User: The target is a DsbA family protein from an unclassified Streptomyces: MSDSSPARPVVLDVWCELQCPDCRSALEDVRALRARYGDRLDVRLRHFPLEKHQHAYAAAQAAEEAYEQGQGWPYTEAVLARTEELAAQGEPLLLEIAGELGLDADEFDTVLIDGRHMLTVDADQAEGKAIGVTGTPTYVIGGERLDGGKSQQGLRERIEEIADRLLAAGGE

The starting design is an 84-residue minibinder: GMSIEERAQLAVWHAFAYGQLVRRVEEGIRLSPIERELAEAYLRLIEDFLRSASREERREAFFTLREQDPDLRELMFEVAREVQ

Folding the sequences together gives this model.
């Protein structure tokens, strides 16, 4: 009776960079987690652009603009699906994807020119370094850091175990 | 390396990021430790630019700011006066 408020969603932070093949490879697990938990799991992109990837920083800023325009995750998924094209084409692809999703591509171009999301990207990267992120993808849920990669078996199951525990506990 | 335009553009980026943090403080929002470190780093990069940039690089950076963020351009003038 006294606890009629909706449960708060469990947060899954994914430190990721959008030119990274391992982050592209993780999309299936992220999609499955989002489908299984719906609104009970808030999957958040945290930026960790690797210096060796020429267009990762621009892609991070583009993803932030897509979040500002209400389509952050669809944009992030679209860019991650095309990592070879991003490596080859750079910013023109980021604008093309914005247009394909019906976003304001002129604003994307402006954002990439003026660097308006630099603070958000840099803050995510600094926070990631502070908690021990050294590569992408890295998952954080319930205070536990899980180092991801294309060969790490059991990772989705571990995330599900933690999420289920937190949702059971958080309902109280 | 960097062209006049590239160096000016990077200075504009640092100024914009710094300006976002200044606006948060002006609105009464307390900065996190990470945000304070970033604010200090961006300010140092802006100051280094203003001390070392050619006349043409400064002109390009301030012209770009006038077109895109006049309030931030005024903040950059204030910083420039402090370092000169």
């Amino acid at each position: 009776m006294s606890d009629s408020s909706p449960a708060r969603p469990v947060v899954l932070d994914v430190w990721c960079e959008l030119q990274c093949p391992d982050c592209r490879s993780a999309l299936e697990d992220v999609r499955a987690l989002r489908a299984r938990y719906g609104d009970r799991l808030d999957v958040r992109l945290r930026h960790f652009p690797l210096e060796k990837h020429q267009h990762a920083y621009a892609a991070a800023q583009a993803a932030e603009e897509a979040y500002e325009q209400g389509q952050g995750w669809p944009y992030t998924e679209a860019v991650l699906a095309r990592t070879e094209e991003l490596a080859a084409q750079g910013e023109p692809l980021l604008l093309e994807i914005a247009g394909e999703l019906g976003l304001d591509a002129d604003e994307f171009d402006t954002v990439l020119i003026d660097g308006r999301h630099m603070l958000t990207v840099d803050a995510d990267q600094a926070e990631g370094k502070a908690i021990g992120v050294t590569g992408t993808p890295t998952y954080v849920i319930g205070g536990e850091r899980l180092d991801g990669g294309k060969s790490q078996q059991g990772l989705r199951e571990r995330i599900e175990e933690i999420a289920d525990r937190l949702l059971a506990a958080g309902g109280e | 390396g960097m062209s006049i335009e590239e160096r000016a553009q990077l200075a504009v980026w640092h100024a914009f990021a710094y300006g976002q943090l200044v606006r948060r403080v002006e609105e009464g929002i307390r900065l996190s430790p990470i945000e304070r470190e970033l604010a200090e780093a961006y300010l140092r990069l802006i100051e280094d630019f203003l001390r070392s940039a050619s006349r043409e690089e400064r002109r390009e950076a301030f012209f770009t700011l006038r077109e895109q963020d006049p309030d931030l351009r005024e903040l950059m003038f204030e910083v420039a006066r402090e370092v000169q």

Where do they meet?

Reply: Binder helix 1 lies along target residues Ile113 to Leu119. Its Gln9, Trp13 and Gln20 hydrogen-bond to the target backbone, while Trp13, His14 and Ala17 gather around target Met118. Helix 2 extends the interface to target Asp122, Ala123, Ala126 and Glu127.

All structures and outcomes here are computed predictions, not measurements. Each candidate carries binder mutations and is compared with its parent, the best design so far.

User: Does His14Met + Gln20Tyr + Leu38His + Tyr42Met lose or gain affinity?

Reply: It loses predicted affinity, so the starting design stays. In the parent, His14 touches target Met118, Gln20 bonds to the backbone of target Arg116, and Leu38 and Tyr42 meet target Asp122. The candidate cannot be placed reliably, and no single mutation can be blamed.

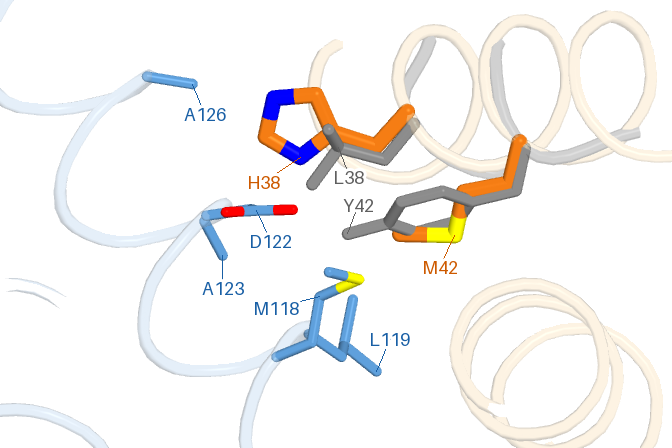
Tyr42Met and Leu38His overlaid on the parent's pose, with old side chains gray, new ones orange and target residues, including Met118 and Asp122, blue. Only one of the repeated predictions is pictured each time, with dashes for its possible hydrogen bonds; a bond that most other predictions lack is treated as absent in the text.

User: If I introduce Arg30Glu, does binding go down?

Reply: No, predicted binding goes up, and this becomes the parent. Neither side chain at this loop position keeps contact with the target, so the contacts don't explain the gain.

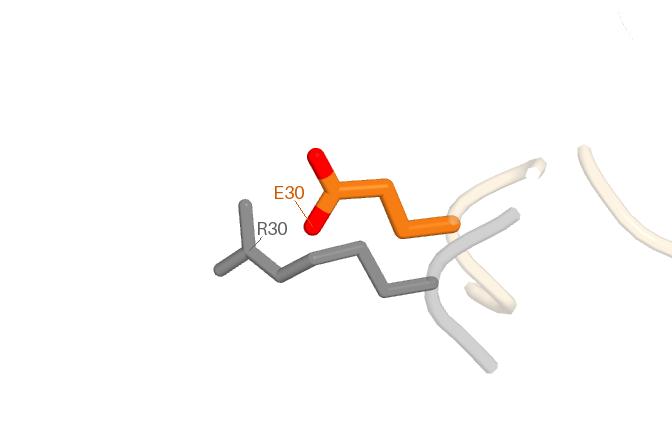
Arg30Glu, with no target residue close enough to draw.

User: Is Gln20His + Leu21Ile + Leu38Thr + Tyr42Ser worse at binding than the parent?

Reply: Yes, it is predicted to be far worse and is dropped. No dependable pose emerges. The parent's Leu21 rests on target Leu119, and its Leu38 and Tyr42 cover target Asp122. Smaller threonine and serine may leave that helix uncovered, though the other mutations could also matter.

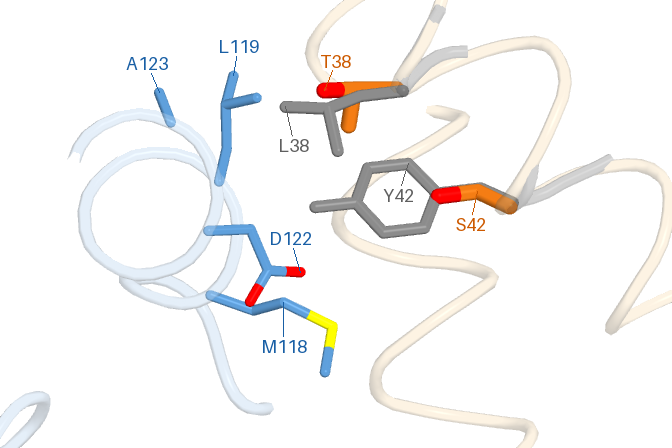
Tyr42Ser and Leu38Thr on the parent's pose, beside target Met118, Asp122 and Ala123.

User: Does Phe63Glu help or hurt?

Reply: It helps predicted binding and is carried forward. This helix 3 position has no lasting target contact before or after. Elsewhere, binder Phe16 regains its starting contact with target Arg116, so the benefit may be indirect.

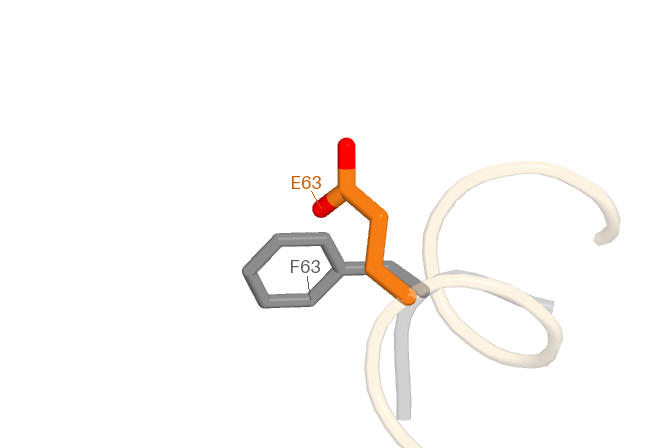
Phe63Glu, with no target residue within drawing range.

User: What is the verdict on His14Ile: a help, a hindrance or neither?

Reply: A large predicted hindrance, so histidine stays. His14 leans on target Met118, whereas the isoleucine candidate finds no convincing pose. Although hydrophobic like methionine, isoleucine branches close to the backbone and may fit this helical position poorly.

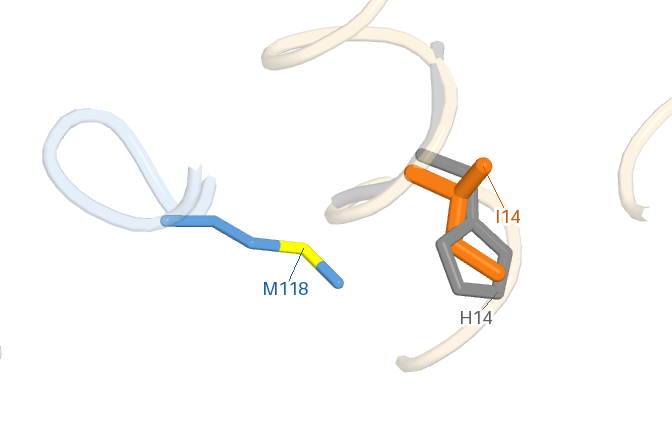
His14Ile beside target Met118.

User: Does Gln9Leu + Leu38Met lose or gain affinity?

Reply: It loses a great deal of predicted affinity and is set aside. Its placement is uncertain, but leucine cannot make the side-chain hydrogen bond that Gln9 offers the backbone of target Ile113. Methionine may also fit target Asp122 and Ala123 less well than Leu38 does.

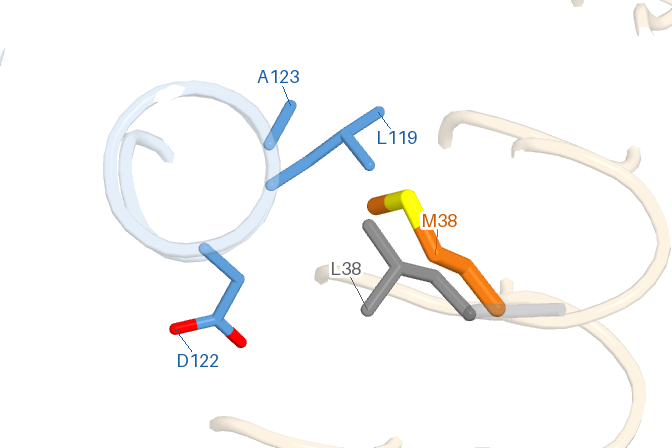
Leu38Met superimposed on the parent's pose, near target Leu119, Asp122 and Ala123.

User: With Arg24Val, does binding go down?

Reply: Yes, predicted binding drops sharply, so arginine stays. Arg24, on helix 1, only grazes target Leu119, yet the valine candidate has no reliable pose. So slight a contact doesn't explain the loss; valine's weaker preference for helices may contribute.

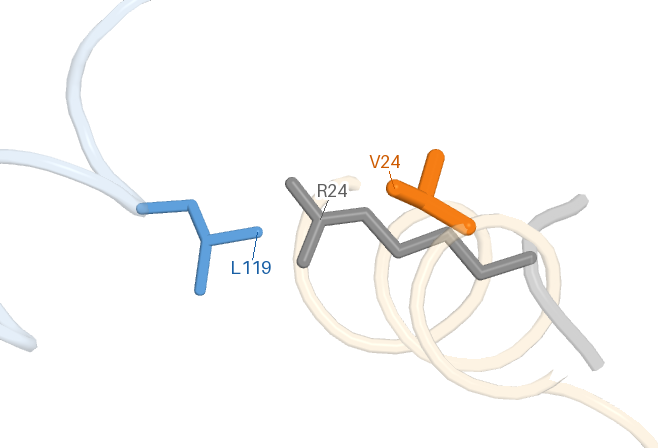
Arg24Val on the parent's pose, next to target Leu119.

User: Is Phe16Thr + Asp69Met worse than the parent?

Reply: No, it is predicted to bind better and becomes the parent. Phe16 lies against target Asp114 and Arg116; Thr16 keeps the Asp114 contact and adds a hydrogen bond to its backbone. In a binder loop, Met69 also reaches target Asp114, where Asp69 has no steady contact. Binder Trp13 gains packing against target Leu112, while binder Gln68 loses its packing against target Ile113. Both the added bond and the removal of a negative charge near an aspartate plausibly help, but neither is isolated.

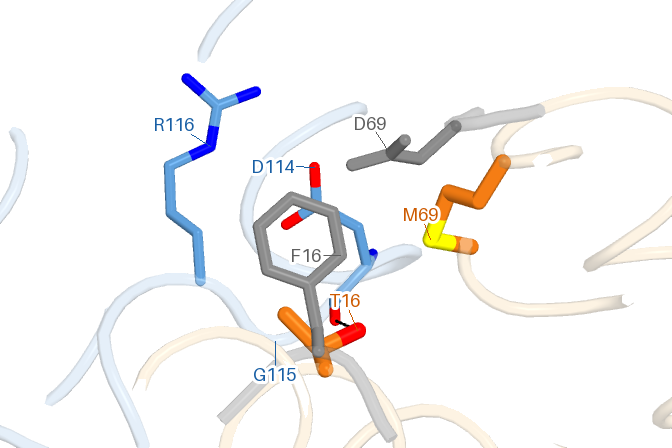
Phe16Thr and Asp69Met with target Asp114, Gly115 and Arg116.

User: Does Val12Ile + Ala17Ser help or hurt?

Reply: It hurts predicted binding badly and isn't kept. On helix 1, Val12 just brushes target Ile113 and Asp114, while Ala17 nestles against target Met118 and Leu119. The new contacts are unresolved, but a hydroxyl may suit that nonpolar patch poorly.

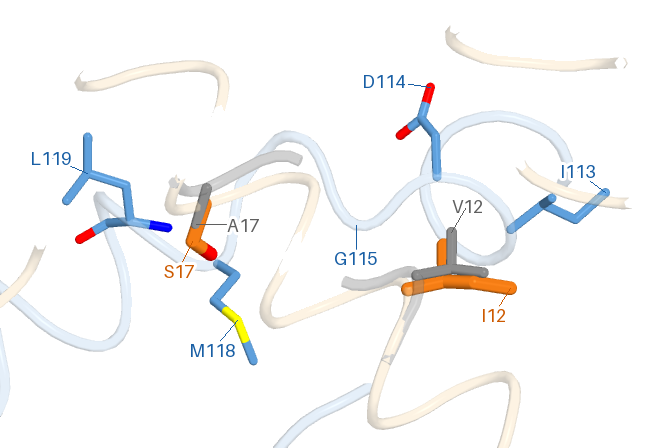
Ala17Ser and Val12Ile on the parent's pose, near target Ile113, Asp114, Met118 and Leu119.

User: And Val12Ala + Ala17Asp: help, hindrance or neither?

Reply: A large predicted hindrance, leaving the parent unchanged. Again there is no trustworthy pose. Burying a charge against target Met118 and Leu119 is likely costly, although both this candidate and the previous one also change Val12.

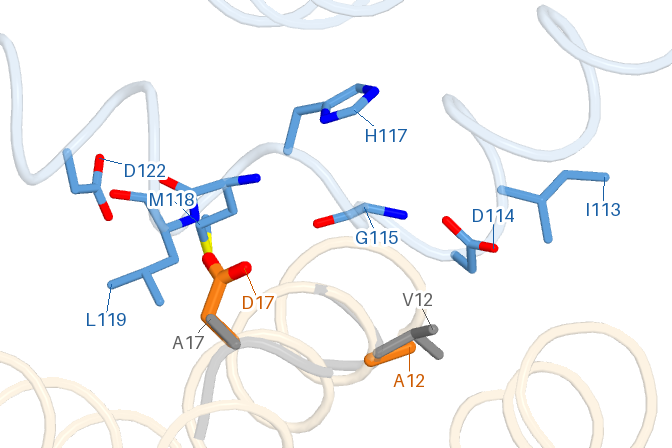
Ala17Asp and Val12Ala on the parent's pose, near target Ile113, Met118, Leu119 and Asp122.

User: Does His14Arg lose or gain affinity?

Reply: Neither: predicted affinity is about the same, and the parent stays. Arginine only skims target Met118, where histidine packs. Binder Glu6 gains a hydrogen bond to target Gln54, and binder Trp13 reaches target Ala58. However, the bonds from binder Gln9 and Trp13 to the backbones of target Leu112 and Ile113 disappear, as does binder Tyr42's contact with target Met118. These shifts may cancel out.

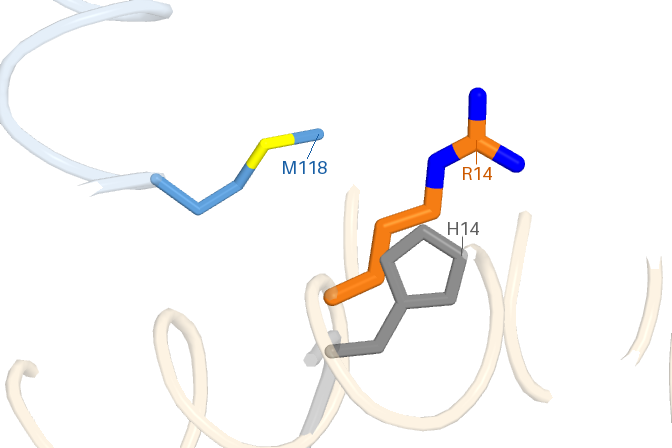
His14Arg beside target Met118.

User: If I introduce Gln20Leu + Leu38Ile + Tyr42Leu + Met69Arg, does binding go down?

Reply: Yes, predicted binding falls steeply, and the candidate is discarded. Its pose is unclear, but leucines cannot replace the hydrogen bonds from Gln20 to target Arg116 and from Tyr42 to target Asp122. The packing of Leu38 and Met69 may suffer too.

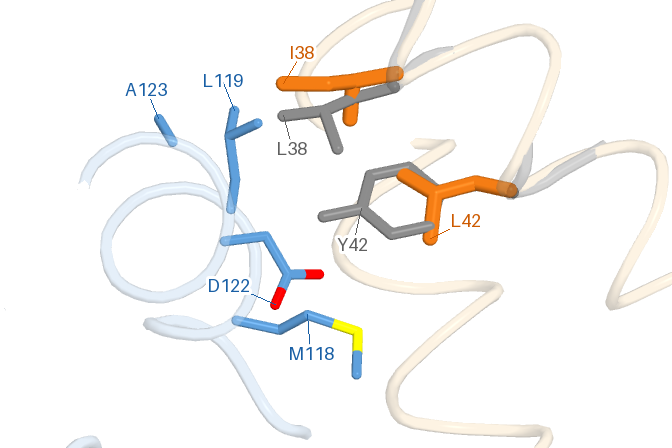
Tyr42Leu and Leu38Ile overlaid on the parent's pose, by target Met118, Asp122 and Ala123.

User: Is Leu21Asn + Gln68Leu worse than the parent?

Reply: Yes, far worse in the prediction, so neither mutation is kept. The candidate has no settled placement. Leu21 makes a hydrophobic contact with target Leu119, while Gln68 hardly reaches target Ile113, so the polar asparagine is the likelier cause, though unproven.

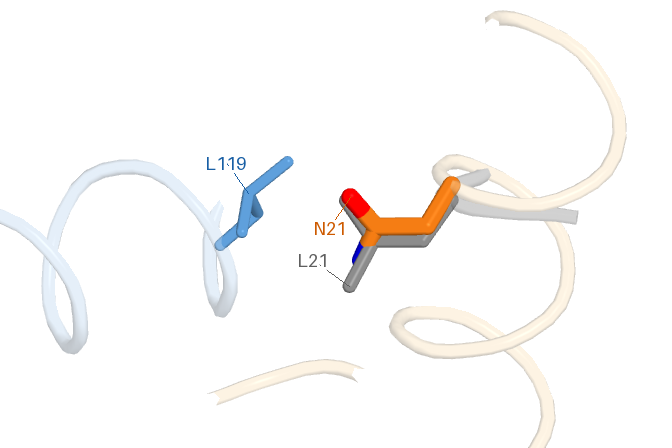
Leu21Asn beside target Leu119.

User: Does Gln9Asn + Gln20Phe + Leu38Ala + Tyr42Arg help or hurt?

Reply: It greatly hurts predicted binding, and the parent stands. There, Gln9 and Gln20 bond to the backbones of target Leu112 and Arg116. Without a credible new pose, the reasons are inferred: asparagine may fall short, phenylalanine lacks a bonding group, and alanine and arginine may disrupt the fit around target Asp122.

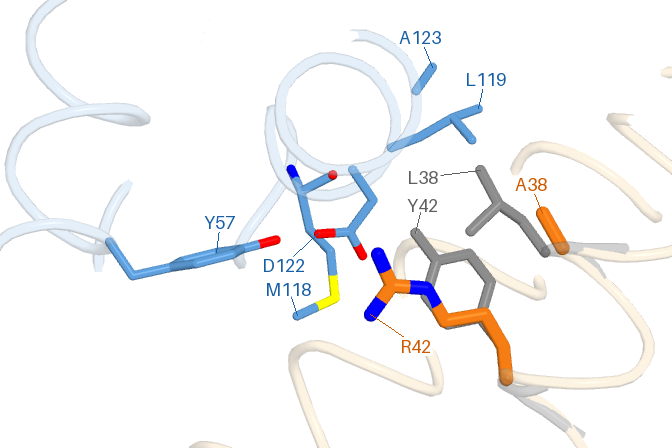
Tyr42Arg and Leu38Ala on the parent's pose, near target Tyr57, Met118, Asp122 and Ala123.

User: What is the verdict on Leu10Met + Arg58Leu + Arg59Glu + Phe77Gln?

Reply: A help to predicted binding, and all four are carried forward. Leu10, on helix 1, has no steady partner, but Met10 settles against target Tyr57 and Met118. Flexible, sulfur-containing methionine often suits such aromatic and nonpolar neighbours. The other positions, on helices 3 and 4, make no lasting target contact before or after, yet may share the credit.

Binder Glu6 now bonds to target Gln54, and binder Gln9 shifts its backbone bond from target Leu112 to Ile113. Binder Trp13 gains target Ala58 but loses its bond to target Ile113, and binder His14 leaves target Met118.

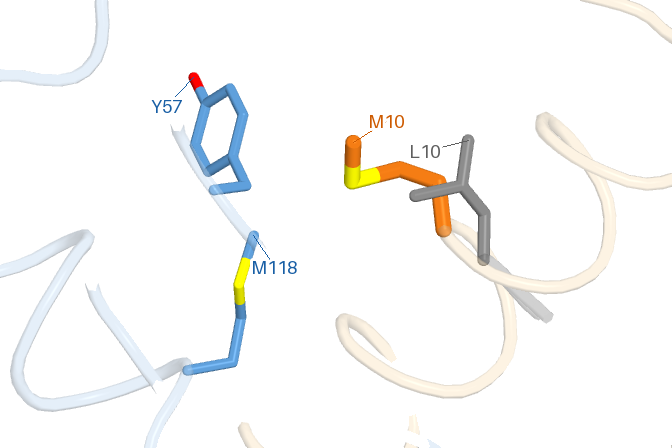
Leu10Met with target Tyr57 and Met118.

User: Does Trp13Ile + Thr16Asn + Ala17Tyr + Gln20Glu lose or gain affinity?

Reply: It loses predicted affinity heavily and is dropped. No clear pose remains. The parent's Trp13 spans target Tyr57, Ala58, Gln61, Leu112, Gly115 and Met118, a surface isoleucine probably cannot fill. Tyrosine may crowd Ala17's place, and the backbone bonds made by Thr16 and Gln20 are also at risk.

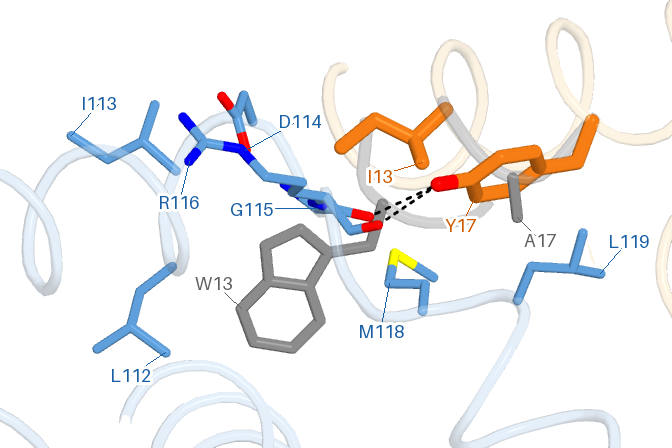
Trp13Ile and Ala17Tyr near target Leu112, Gly115, Met118 and Leu119.

User: Which design is best overall?

Reply: The one carrying Leu10Met + Phe16Thr + Arg30Glu + Arg58Leu + Arg59Glu + Phe63Glu + Asp69Met + Phe77Gln. It is predicted to bind far better than the start, with a confidently modelled interface: GMSIEERAQMAVWHATAYGQLVRRVEEGIELSPIERELAEAYLRLIEDFLRSASREELEEAFETLREQMPDLRELMQEVAREVQ

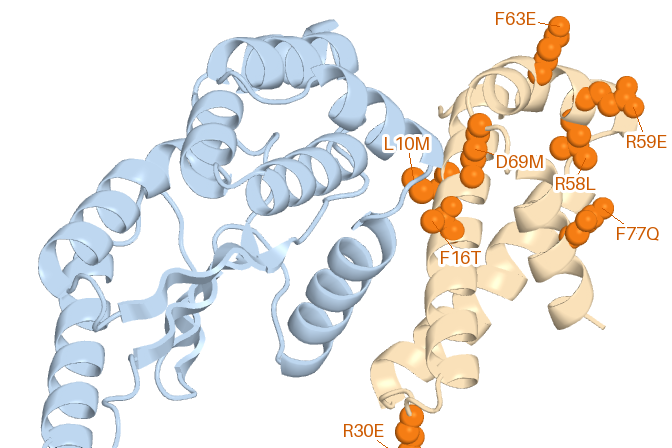
The final complex, with the target pale blue, the binder pale orange and side chains that differ from the start as orange spheres.

User: What does this target want from a binder?

Reply: The predictions favor a nonpolar centre edged with hydrogen bonds. On the binder, that means a large aromatic at Trp13, flexible Met10 against target Tyr57 and Met118, and small Ala17 and hydrophobic Leu21 against target Leu119. Polar Gln9, Thr16 and Gln20 bond to the target backbone at Ile113, Asp114 and Arg116, while Glu6 reaches target Gln54 and Met69 covers target Asp114. On helix 2, Ile34 and Leu38 supply aliphatic packing, and Tyr42 bonds to target Asp122.

They disfavor isoleucine at binder position 14 and valine at 24. Less certainly, since the mutations come in groups, they disfavor polar residues at 17 and 21 and the tested replacements of Gln9, Trp13, Gln20, Leu38 and Tyr42. They also favor glutamate at 30 and 63, so positions outside the interface deserve attention too.